Annotated walk-through of a minibinder designed against a Uma2 family endonuclease

The target is a Uma2 family endonuclease from Kribbella, and the sequence shown may be only one domain of it: MHTPPPSDIAPPIADPAGNGAYYELVDGMRIVTPTPLPEHQRAVAQMFRWLDRNLPAELELFTSPLSYRPTYGRSLLPDLMVLHRTDVGLLYIDKPPLLLVEVVSSVTRSSDLLLKRSLYKEAGVPSYWLFDPAAEELTVLELENDTYVERANVKGQDAFKTTTPYDIRLVPADLVR

The binder is a minibinder of 68 residues, and the starting design reads: MLNIELPDHDEEFRKYAENFAKKALALDPNVEIEFKFNPDYDDDFDLEKFKKFSKDFLELLEEYVAKQ

Structure prediction before any mutation:
Amino acid sequence: MHTPPPSDIAPPIADPAGNGAYYELVDGMRIVTPTPLPEHQRAVAQMFRWLDRNLPAELELFTSPLSYRPTYGRSLLPDLMVLHRTDVGLLYIDKPPLLLVEVVSSVTRSSDLLLKRSLYKEAGVPSYWLFDPAAEELTVLELENDTYVERANVKGQDAFKTTTPYDIRLVPADLVR
Amino acid sequence: MLNIELPDHDEEFRKYAENFAKKALALDPNVEIEFKFNPDYDDDFDLEKFKKFSKDFLELLEEYVAKQ
């Protein structure tokens, strides 16, 4: 039985003809993402564990699939997001998270590196991290004067430490185990 | 690879989209874009917004490549 969602609120849509794949909506374009591989999901799970360690009580941490809708016509599925608990909507997120993380794969590389960087900048997301599990490489972008500045590029066994959006310590090599 | 579903309007539109993908690949061989043209497409689609996206994407890609 089909029950249509409310007109202004819709959950992420699975590709009915695919293997449970989802799509993102960008200004009338459907960007289709196939089911992620174990390497991608391992990295998401490890990123979740490390981000959760010092997570302040006023913040929440989510993984995909949870829709982030910065404006009409844009419905995105970031791999992880950290936001104020008071900004968590009932059906989707429409306030800019404090941090968005994309775990790069060969399938999503172009979208994560080029398209989503632009979309998150326009939405005013203060911190955008990209993690490449194959390279064991974390890229940390922070929004300054309406542009992303690379604050860190950390690889392998080197530790990354920051106080933004809270006290976080990561070692990229630990995210692929 | 970036997989994008679009309406199946006409051959001129298909050629525009495919030419955009060729330009992206020529700038960076790691940027592959594949289009699926769906005759039953039911989301709002605006050709001028798509053209703007394609130009903006190529500009971003050029900037990215120049910084490497």
């Amino acid at each position: 039985m089909h029950t249509p969602p409310p007109s202004d609120i819709a959950p992420p849509i699975a590709d009915p003809a695919g293997n449970g794949a989802y799509y993102e909506l960008v200004d009338g374009m459907r960007i289709v993402t196939p089911t992620p591989l174990p390497e991608h999901q391992r990295a998401v799970a490890q990123m979740f564990r490390w981000l959760d360690r010092n997570l302040p009580a006023e913040l929440e941490l989510f993984t995909s699939p949870l829709s982030y809708r910065p404006t009409y016509g844009r419905s995105l599925l970031p791999d992880l997001m950290v936001l104020h608990r008071t900004d968590v909507g009932l059906l989707y997120i429409d306030k800019p998270p404090l941090l968005l993380v994309e775990v790069v794969s060969s399938v999503t590389r172009s979208s994560d590196l080029l398209l989503k960087r632009s979309l998150y900048k326009e939405a005013g997301v203060p911190s955008y991290w990209l993690f490449d599990p194959a390279a064991e490489e974390l890229t940390v972008l922070e929004l300054e004067n309406d542009t992303y500045v690379e604050r860190a590029n950390v690889k392998g066994q080197d530790a990354f430490k920051t106080t933004t959006p809270y006290d976080i310590r990561l070692v990229p090599a630990d995210l692929v185990r | 690879m970036l997989n994008i579903e679009l309406p199946d309007h006409d051959e001129e539109f298909r050629k525009y989209a495919e030419n955009f993908a060729k330009k992206a690949l020529a700038l960076d061989p790691n940027v592959e874009i594949e289009f699926k043209f769906n005759p039953d497409y039911d989301d709002d689609f605006d050709l001028e917004k798509f053209k703007k996206f394609s130009k903006d994407f190529l500009e971003l890609l050029e900037e990215y490549v120049a910084k490497q």

The binder sits on a patch of the target made of three neighbouring parts. One is a strand running from Met29 to Val32, with Leu25 on another strand close by. Another is the loop at Asp27 and Gly28. The last is helical, with Val107 and the stretch from Arg109 to Ser118, where Leu113, Leu114 and Leu115 offer oily side chains. The patch is therefore mostly greasy, with a positive charge at Arg30.

In the starting design, the binder's first strand lies alongside the target's strand. The backbones of binder Asn3 and Glu5 hydrogen-bond with the backbones of target Val32 and Arg30, and the side chain of Glu5 also forms a salt bridge with Arg30. Binder Ile4 and Leu6 rest on target Met29, while Leu2 rests on Ser111. A binder loop holding Tyr41, Asp42, Asp43 and Phe45 reaches Leu25, Gly28 and Arg30. The binder's second helix lays Phe50, Phe53, Phe57 and Leu61 over Met29, Leu114 and Leu115.

Every structure and every effect described here was computed, by comparing how a structure prediction model scores the interfaces, and none was measured in a laboratory. Each design below is compared with the best design so far, which at the outset is the starting design.

The replacement here is Y41M, in the binder's loop. Tyr41 hydrogen-bonds through its side chain to the backbone of target Gly28 and lies against Arg30. The modelled interface is essentially unchanged, so the starting design stays in place. Met41 still covers Arg30 but loses the hydrogen bond, and the salt bridges from binder Asp42 and Asp43 to Arg30 also disappear from the model. Methionine's flexible, nonpolar side chain may make up for some of what is lost.

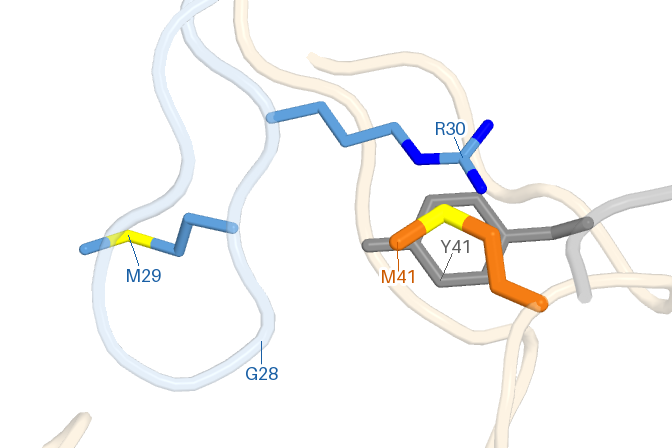
Close-up of Y41M, with the old side chain in gray, the new one in orange, and target residues Gly28, Met29 and Arg30 in blue. Throughout, dashed lines are the polar contacts of just the one model drawn; only those that persist from model to model count as bonds in the text.

Next door in the same loop, the replacement is D42R. Asp42 forms a salt bridge with target Arg30, so this design swaps a negative charge for a positive one. Predicted binding is about level, and the starting design is kept. Arg42 now only grazes Arg30. Two positive charges should not attract each other, so the salt bridge was probably worth little in this model.

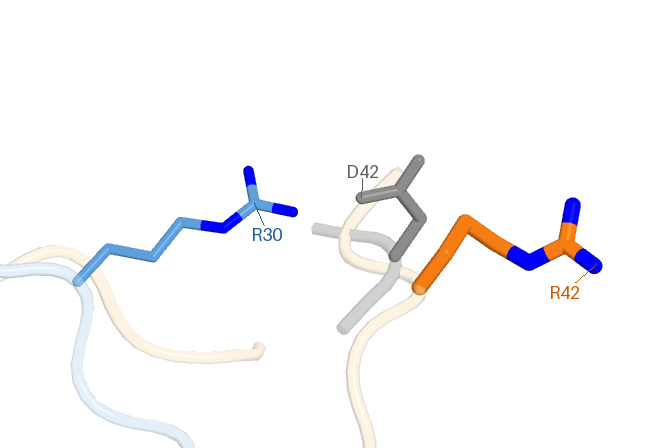
Close-up of D42R beside target Arg30.

N30D changes a binder loop residue that has no lasting contact with the target. It adds a negative charge at the margin of the interface. This design ranks level with the starting design, which remains the reference. Asp30 comes only marginally near target Val107, a nonpolar residue that gives a charge nothing to pair with.

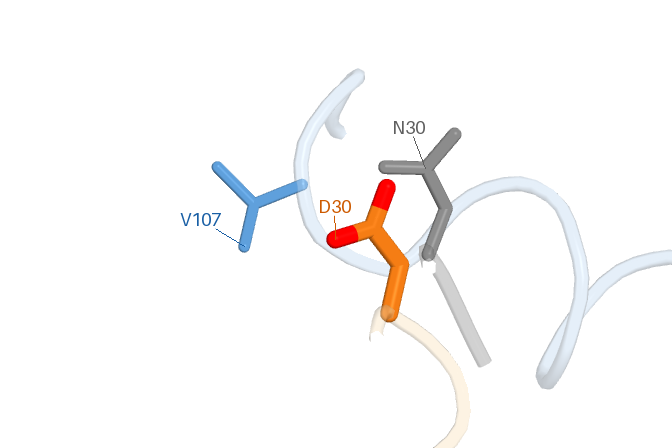
Close-up of N30D, with target Val107 drawn.

With E34K, a negative side chain on the binder's second strand becomes a positive one. Glu34 has no lasting contact with the target. No real change in binding is predicted, and the starting design carries on. Lys34 finds no partner on the target either, which fits a position that lies outside the interface.

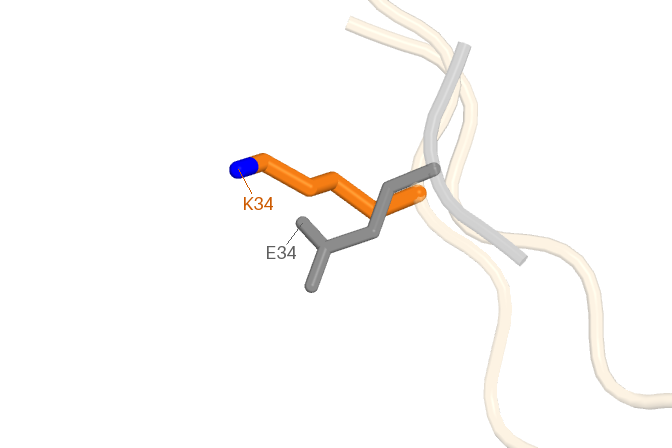
Close-up of E34K, where no target residue is close enough to be drawn.

The replacement L60W is on the binder's second helix. Leu60 makes slight contact with target Leu114 and Ser118, and tryptophan is much larger. This design is expected to be a weaker binder than the starting design, so it is set aside. Trp60 has no steady contact with the target at all. The likely reason is size: the bulky ring system does not seem to find room against this surface.

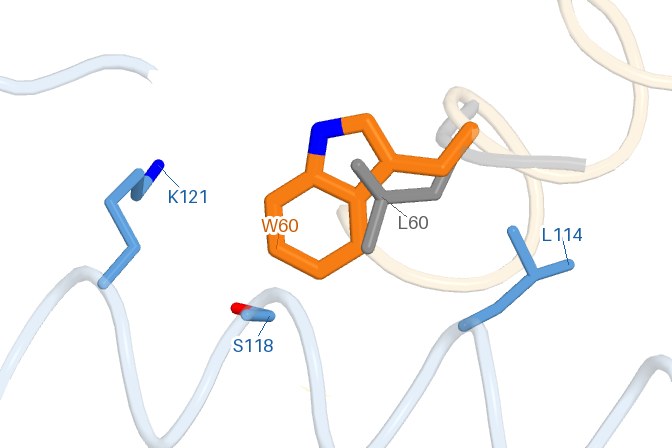
Close-up of L60W, with target residues Leu114, Ser118 and Lys121.

Further along that helix, Y64W exchanges one aromatic side chain for a larger one. Tyr64 has only light contact with target Leu113 and Leu114. The modelled interface comes out about even, and the starting design is retained. Trp64 does settle firmly against both leucines, and binder Val31 gains a contact with target Ser111. The added contacts bring no predicted advantage, and the contact list does not explain why.

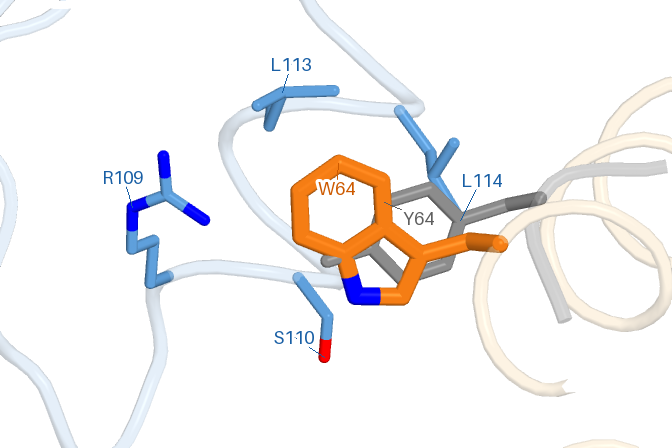
Close-up of Y64W, with target residues Arg109, Ser110, Leu113 and Leu114.

M1V alters the binder's first residue, where Met1 lightly touches target Ser106 and Val107. Valine is also nonpolar, but shorter. This design ranks about the same as the starting design, which is kept. Val1 still brushes Val107 and no longer reaches Ser106. Since the original contact was slight, trimming it would be expected to matter little.

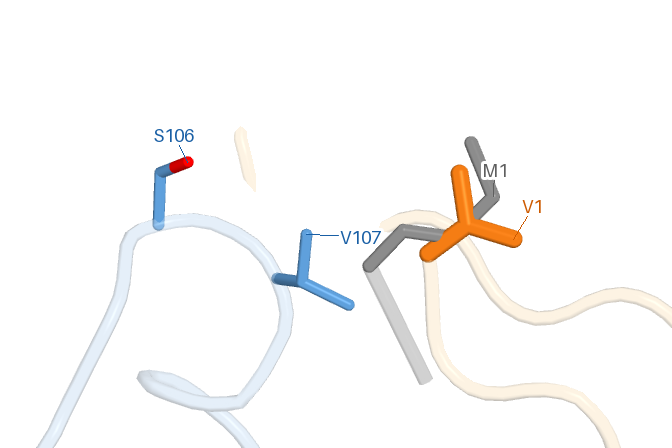
Close-up of M1V, with target residues Ser106 and Val107.

F50L is a replacement on the second helix, where Phe50 rests on target Met29. Leucine keeps the position oily but removes the aromatic ring. The design is predicted to boost binding by a large margin, and it becomes the best design so far. Leu50 itself has no steady contact with the target. Instead, binder Phe45 now lies on Met29, while the salt bridges from Asp42 and Asp43 to Arg30 are gone. One possible reading is that the smaller side chain frees Met29 for Phe45, though the contacts alone do not account for so large a gain.

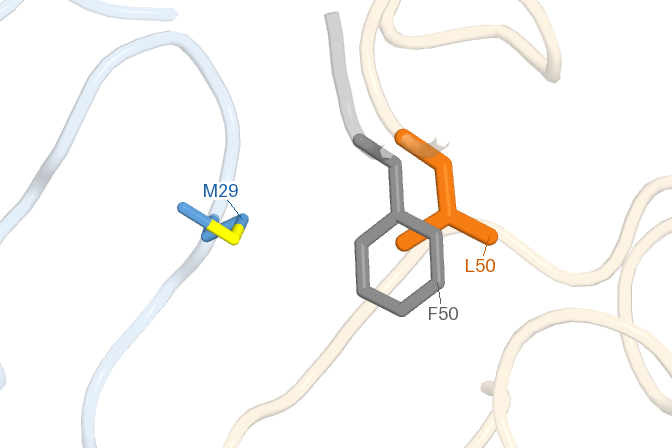
Close-up of F50L, with target Met29.

D43R is built on the design carrying Leu50. There, Asp43 has lost its salt bridge and only skims target Gly28. The replacement reverses its charge. Predicted binding is far weaker, and the Leu50 design stays the best so far. Arg43 sits close to target Arg30, so repulsion between like charges is the likely cause. D42R did not bring such a penalty, but that was a neighbouring position tried in the starting design.

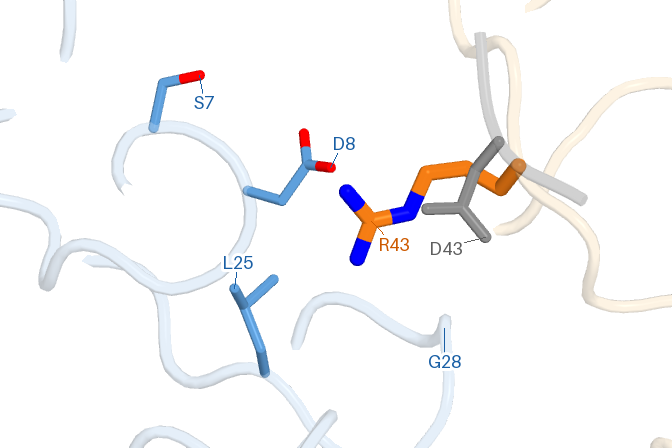
Close-up of D43R, with target residues Ser7, Asp8, Leu25 and Gly28.

At the beginning of the second helix, K49Q swaps a positive side chain for a neutral polar one. Lys49 has no steady contact with the target. The outcome is close to even, and the Leu50 design is carried forward. Gln49 makes a faint contact with target Asp27, too slight to be expected to change much.

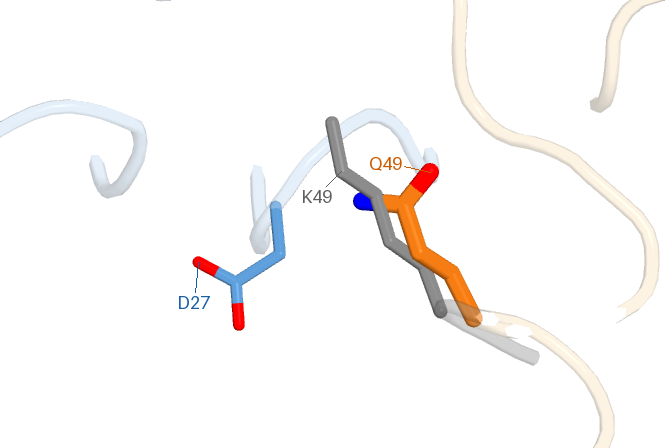
Close-up of K49Q, with target Asp27.

F45M replaces the loop phenylalanine that, in the best design so far, lies on target Gly28 and Met29. Methionine is nonpolar too, but it has no ring. The modelled interface deteriorates, so Phe45 is kept. Met45 still touches both Gly28 and Met29, yet binder Tyr41 loses its packing against Gly28. The flat aromatic ring probably fills this spot better than a thin, flexible chain.

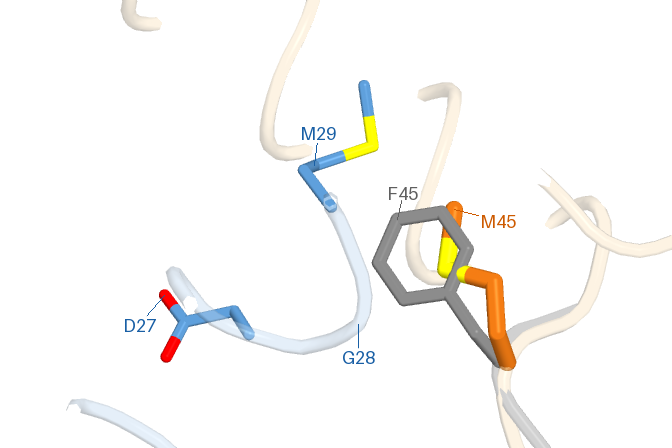
Close-up of F45M, with target residues Asp27, Gly28 and Met29.

With L61F, the second helix exchanges a leucine for a bulkier aromatic. Leu61 lies on target Leu114. The design ranks lower than the best so far and is not carried forward. Phe61 still rests on Leu114, and binder Leu2 gains a contact with target Asp112. Nothing in the contacts explains the loss; the larger ring may simply fit less well.

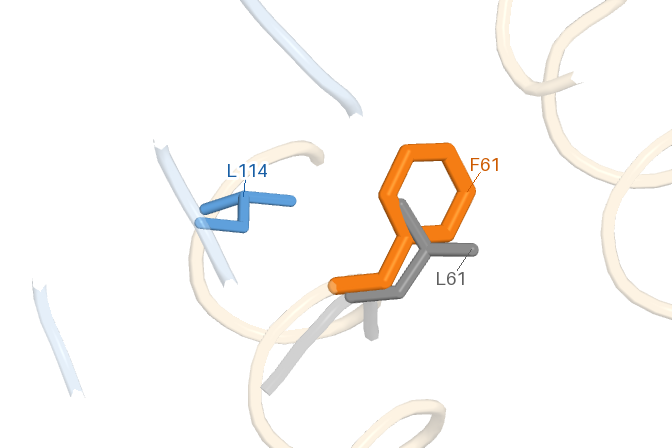
Close-up of L61F against target Leu114.

E5D shortens a side chain on the binder's first strand while keeping its negative charge. Glu5 bonds to target Arg30 through its backbone, and its side chain both covers that arginine and forms a salt bridge with it. This design is expected to be a much weaker binder, and Glu5 stays. Asp5 shows the same kinds of contact with Arg30, so the list does not reveal the difference. Aspartate is one carbon shorter, and it may hold the arginine less well.

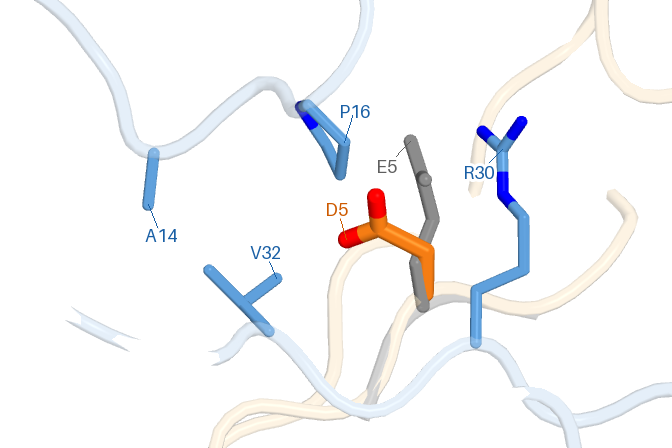
Close-up of E5D, with target residues Ala14, Pro16, Arg30 and Val32.

I4E is one residue earlier on that strand. Ile4 rests on target Met29, and the replacement puts a charged side chain in place of an oily one. It is predicted to diminish binding severely, and the Leu50 design remains the best so far. The model does not settle on a trustworthy arrangement for this design, so no new contacts can be read from it. A negative charge facing a greasy methionine is the probable trouble.

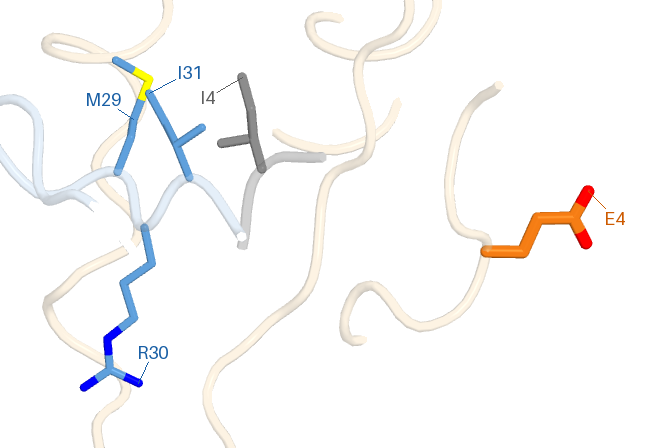
Close-up of I4E, laid onto the earlier design's pose, with target residues Met29, Arg30 and Ile31.

D43G returns to the loop position already tried with arginine. Asp43 only skims target Gly28, and glycine removes both the charge and the side chain. Predicted binding is stronger, a plain gain, so this design, with Leu50 and Gly43, becomes the best so far. Gly43 has no steady contact with the target, so the improvement does not come from a new one. The aspartate may have been a poor fit here, but the contacts do not settle the matter.

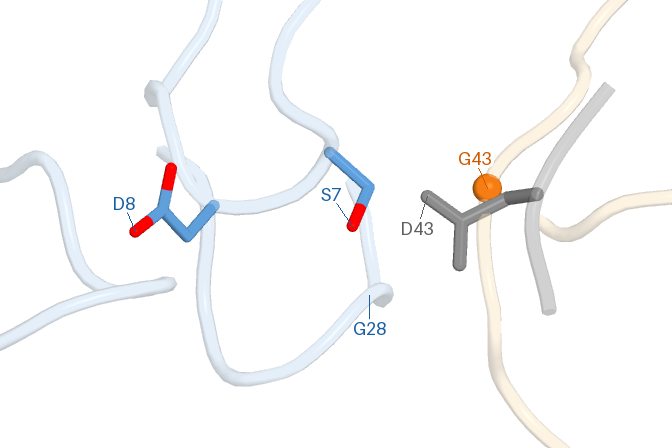
Close-up of D43G, with target residues Ser7, Asp8 and Gly28.

L60E revisits the second helix, now with Leu50 and Gly43 in place. In this setting Leu60 lies firmly on target Leu114, and glutamate would trade that oily side chain for a charged one. The design holds level with the best so far, which is kept. Glu60 only grazes Leu114 and Lys121, and the backbone hydrogen bond between binder Met1 and target Val107 is lost. Attraction between Glu60 and the positive Lys121 may offset part of the loss.

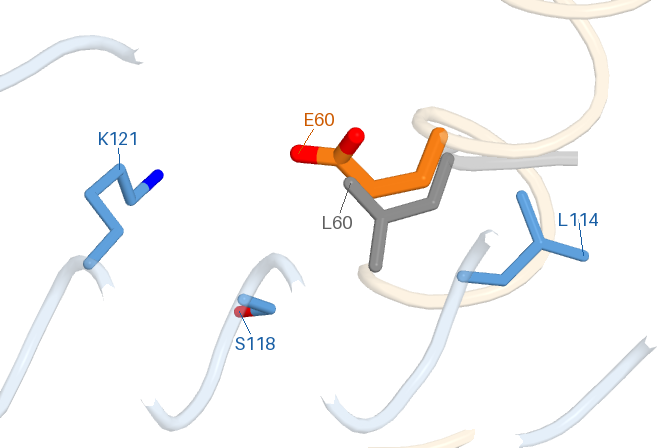
Close-up of L60E, with target residues Leu114, Ser118 and Lys121.

The best design overall is therefore the starting design with F50L + D43G, and its predicted binding is far stronger than that of the start: MLNIELPDHDEEFRKYAENFAKKALALDPNVEIEFKFNPDYDGDFDLEKLKKFSKDFLELLEEYVAKQ

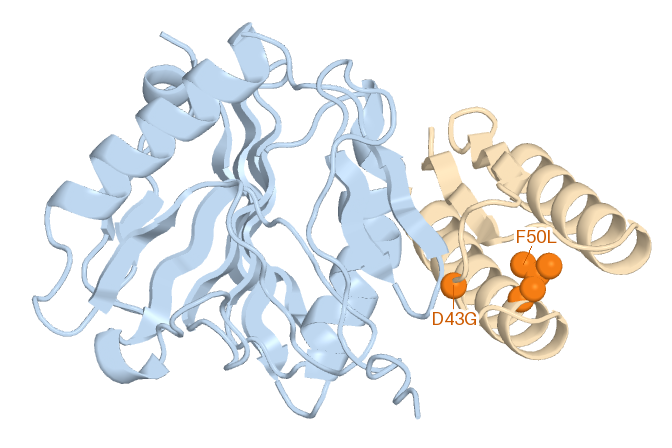
The whole final complex, with the target in pale blue, the binder in pale orange, and the side chains that differ from the start as orange spheres.

What does this target want from a binder? The predictions favor a first strand that pairs with the target's strand, with the backbones of Asn3 and Glu5 bonded to Val32 and Arg30. Position 4 calls for an oily side chain over Met29 and Ile31, since glutamate there is costly. Position 5 calls for a negative side chain of glutamate's full length facing Arg30, as aspartate falls far short.

In the loop, phenylalanine is favored over methionine at position 45, against Gly28 and Met29. Position 43 does best with glycine, worse with aspartate and far worse with arginine, although all of this was seen with Leu50 already present. Tyrosine and methionine come out even at position 41, and so do aspartate and arginine at position 42, in the starting design only.

On the second helix, position 50 favors leucine over phenylalanine, even though the leucine touches nothing steadily. Leucine also beats phenylalanine at position 61, over Leu114. Position 60 accepts leucine or glutamate but not tryptophan, and position 64 accepts either tyrosine or tryptophan. Phe53 and Phe57 supply oily contact with Met29 and Leu114, but neither was varied, so their importance remains an assumption.

The things to avoid are a charge over Met29, a positive charge at position 43, and extra bulk at positions 60 and 61. Changes at positions 30, 34 and 49, which barely meet the target, are not expected to help. More contacts did not always mean a better prediction, so a contact list is best read as a clue, and only an experiment can show whether any of these designs binds.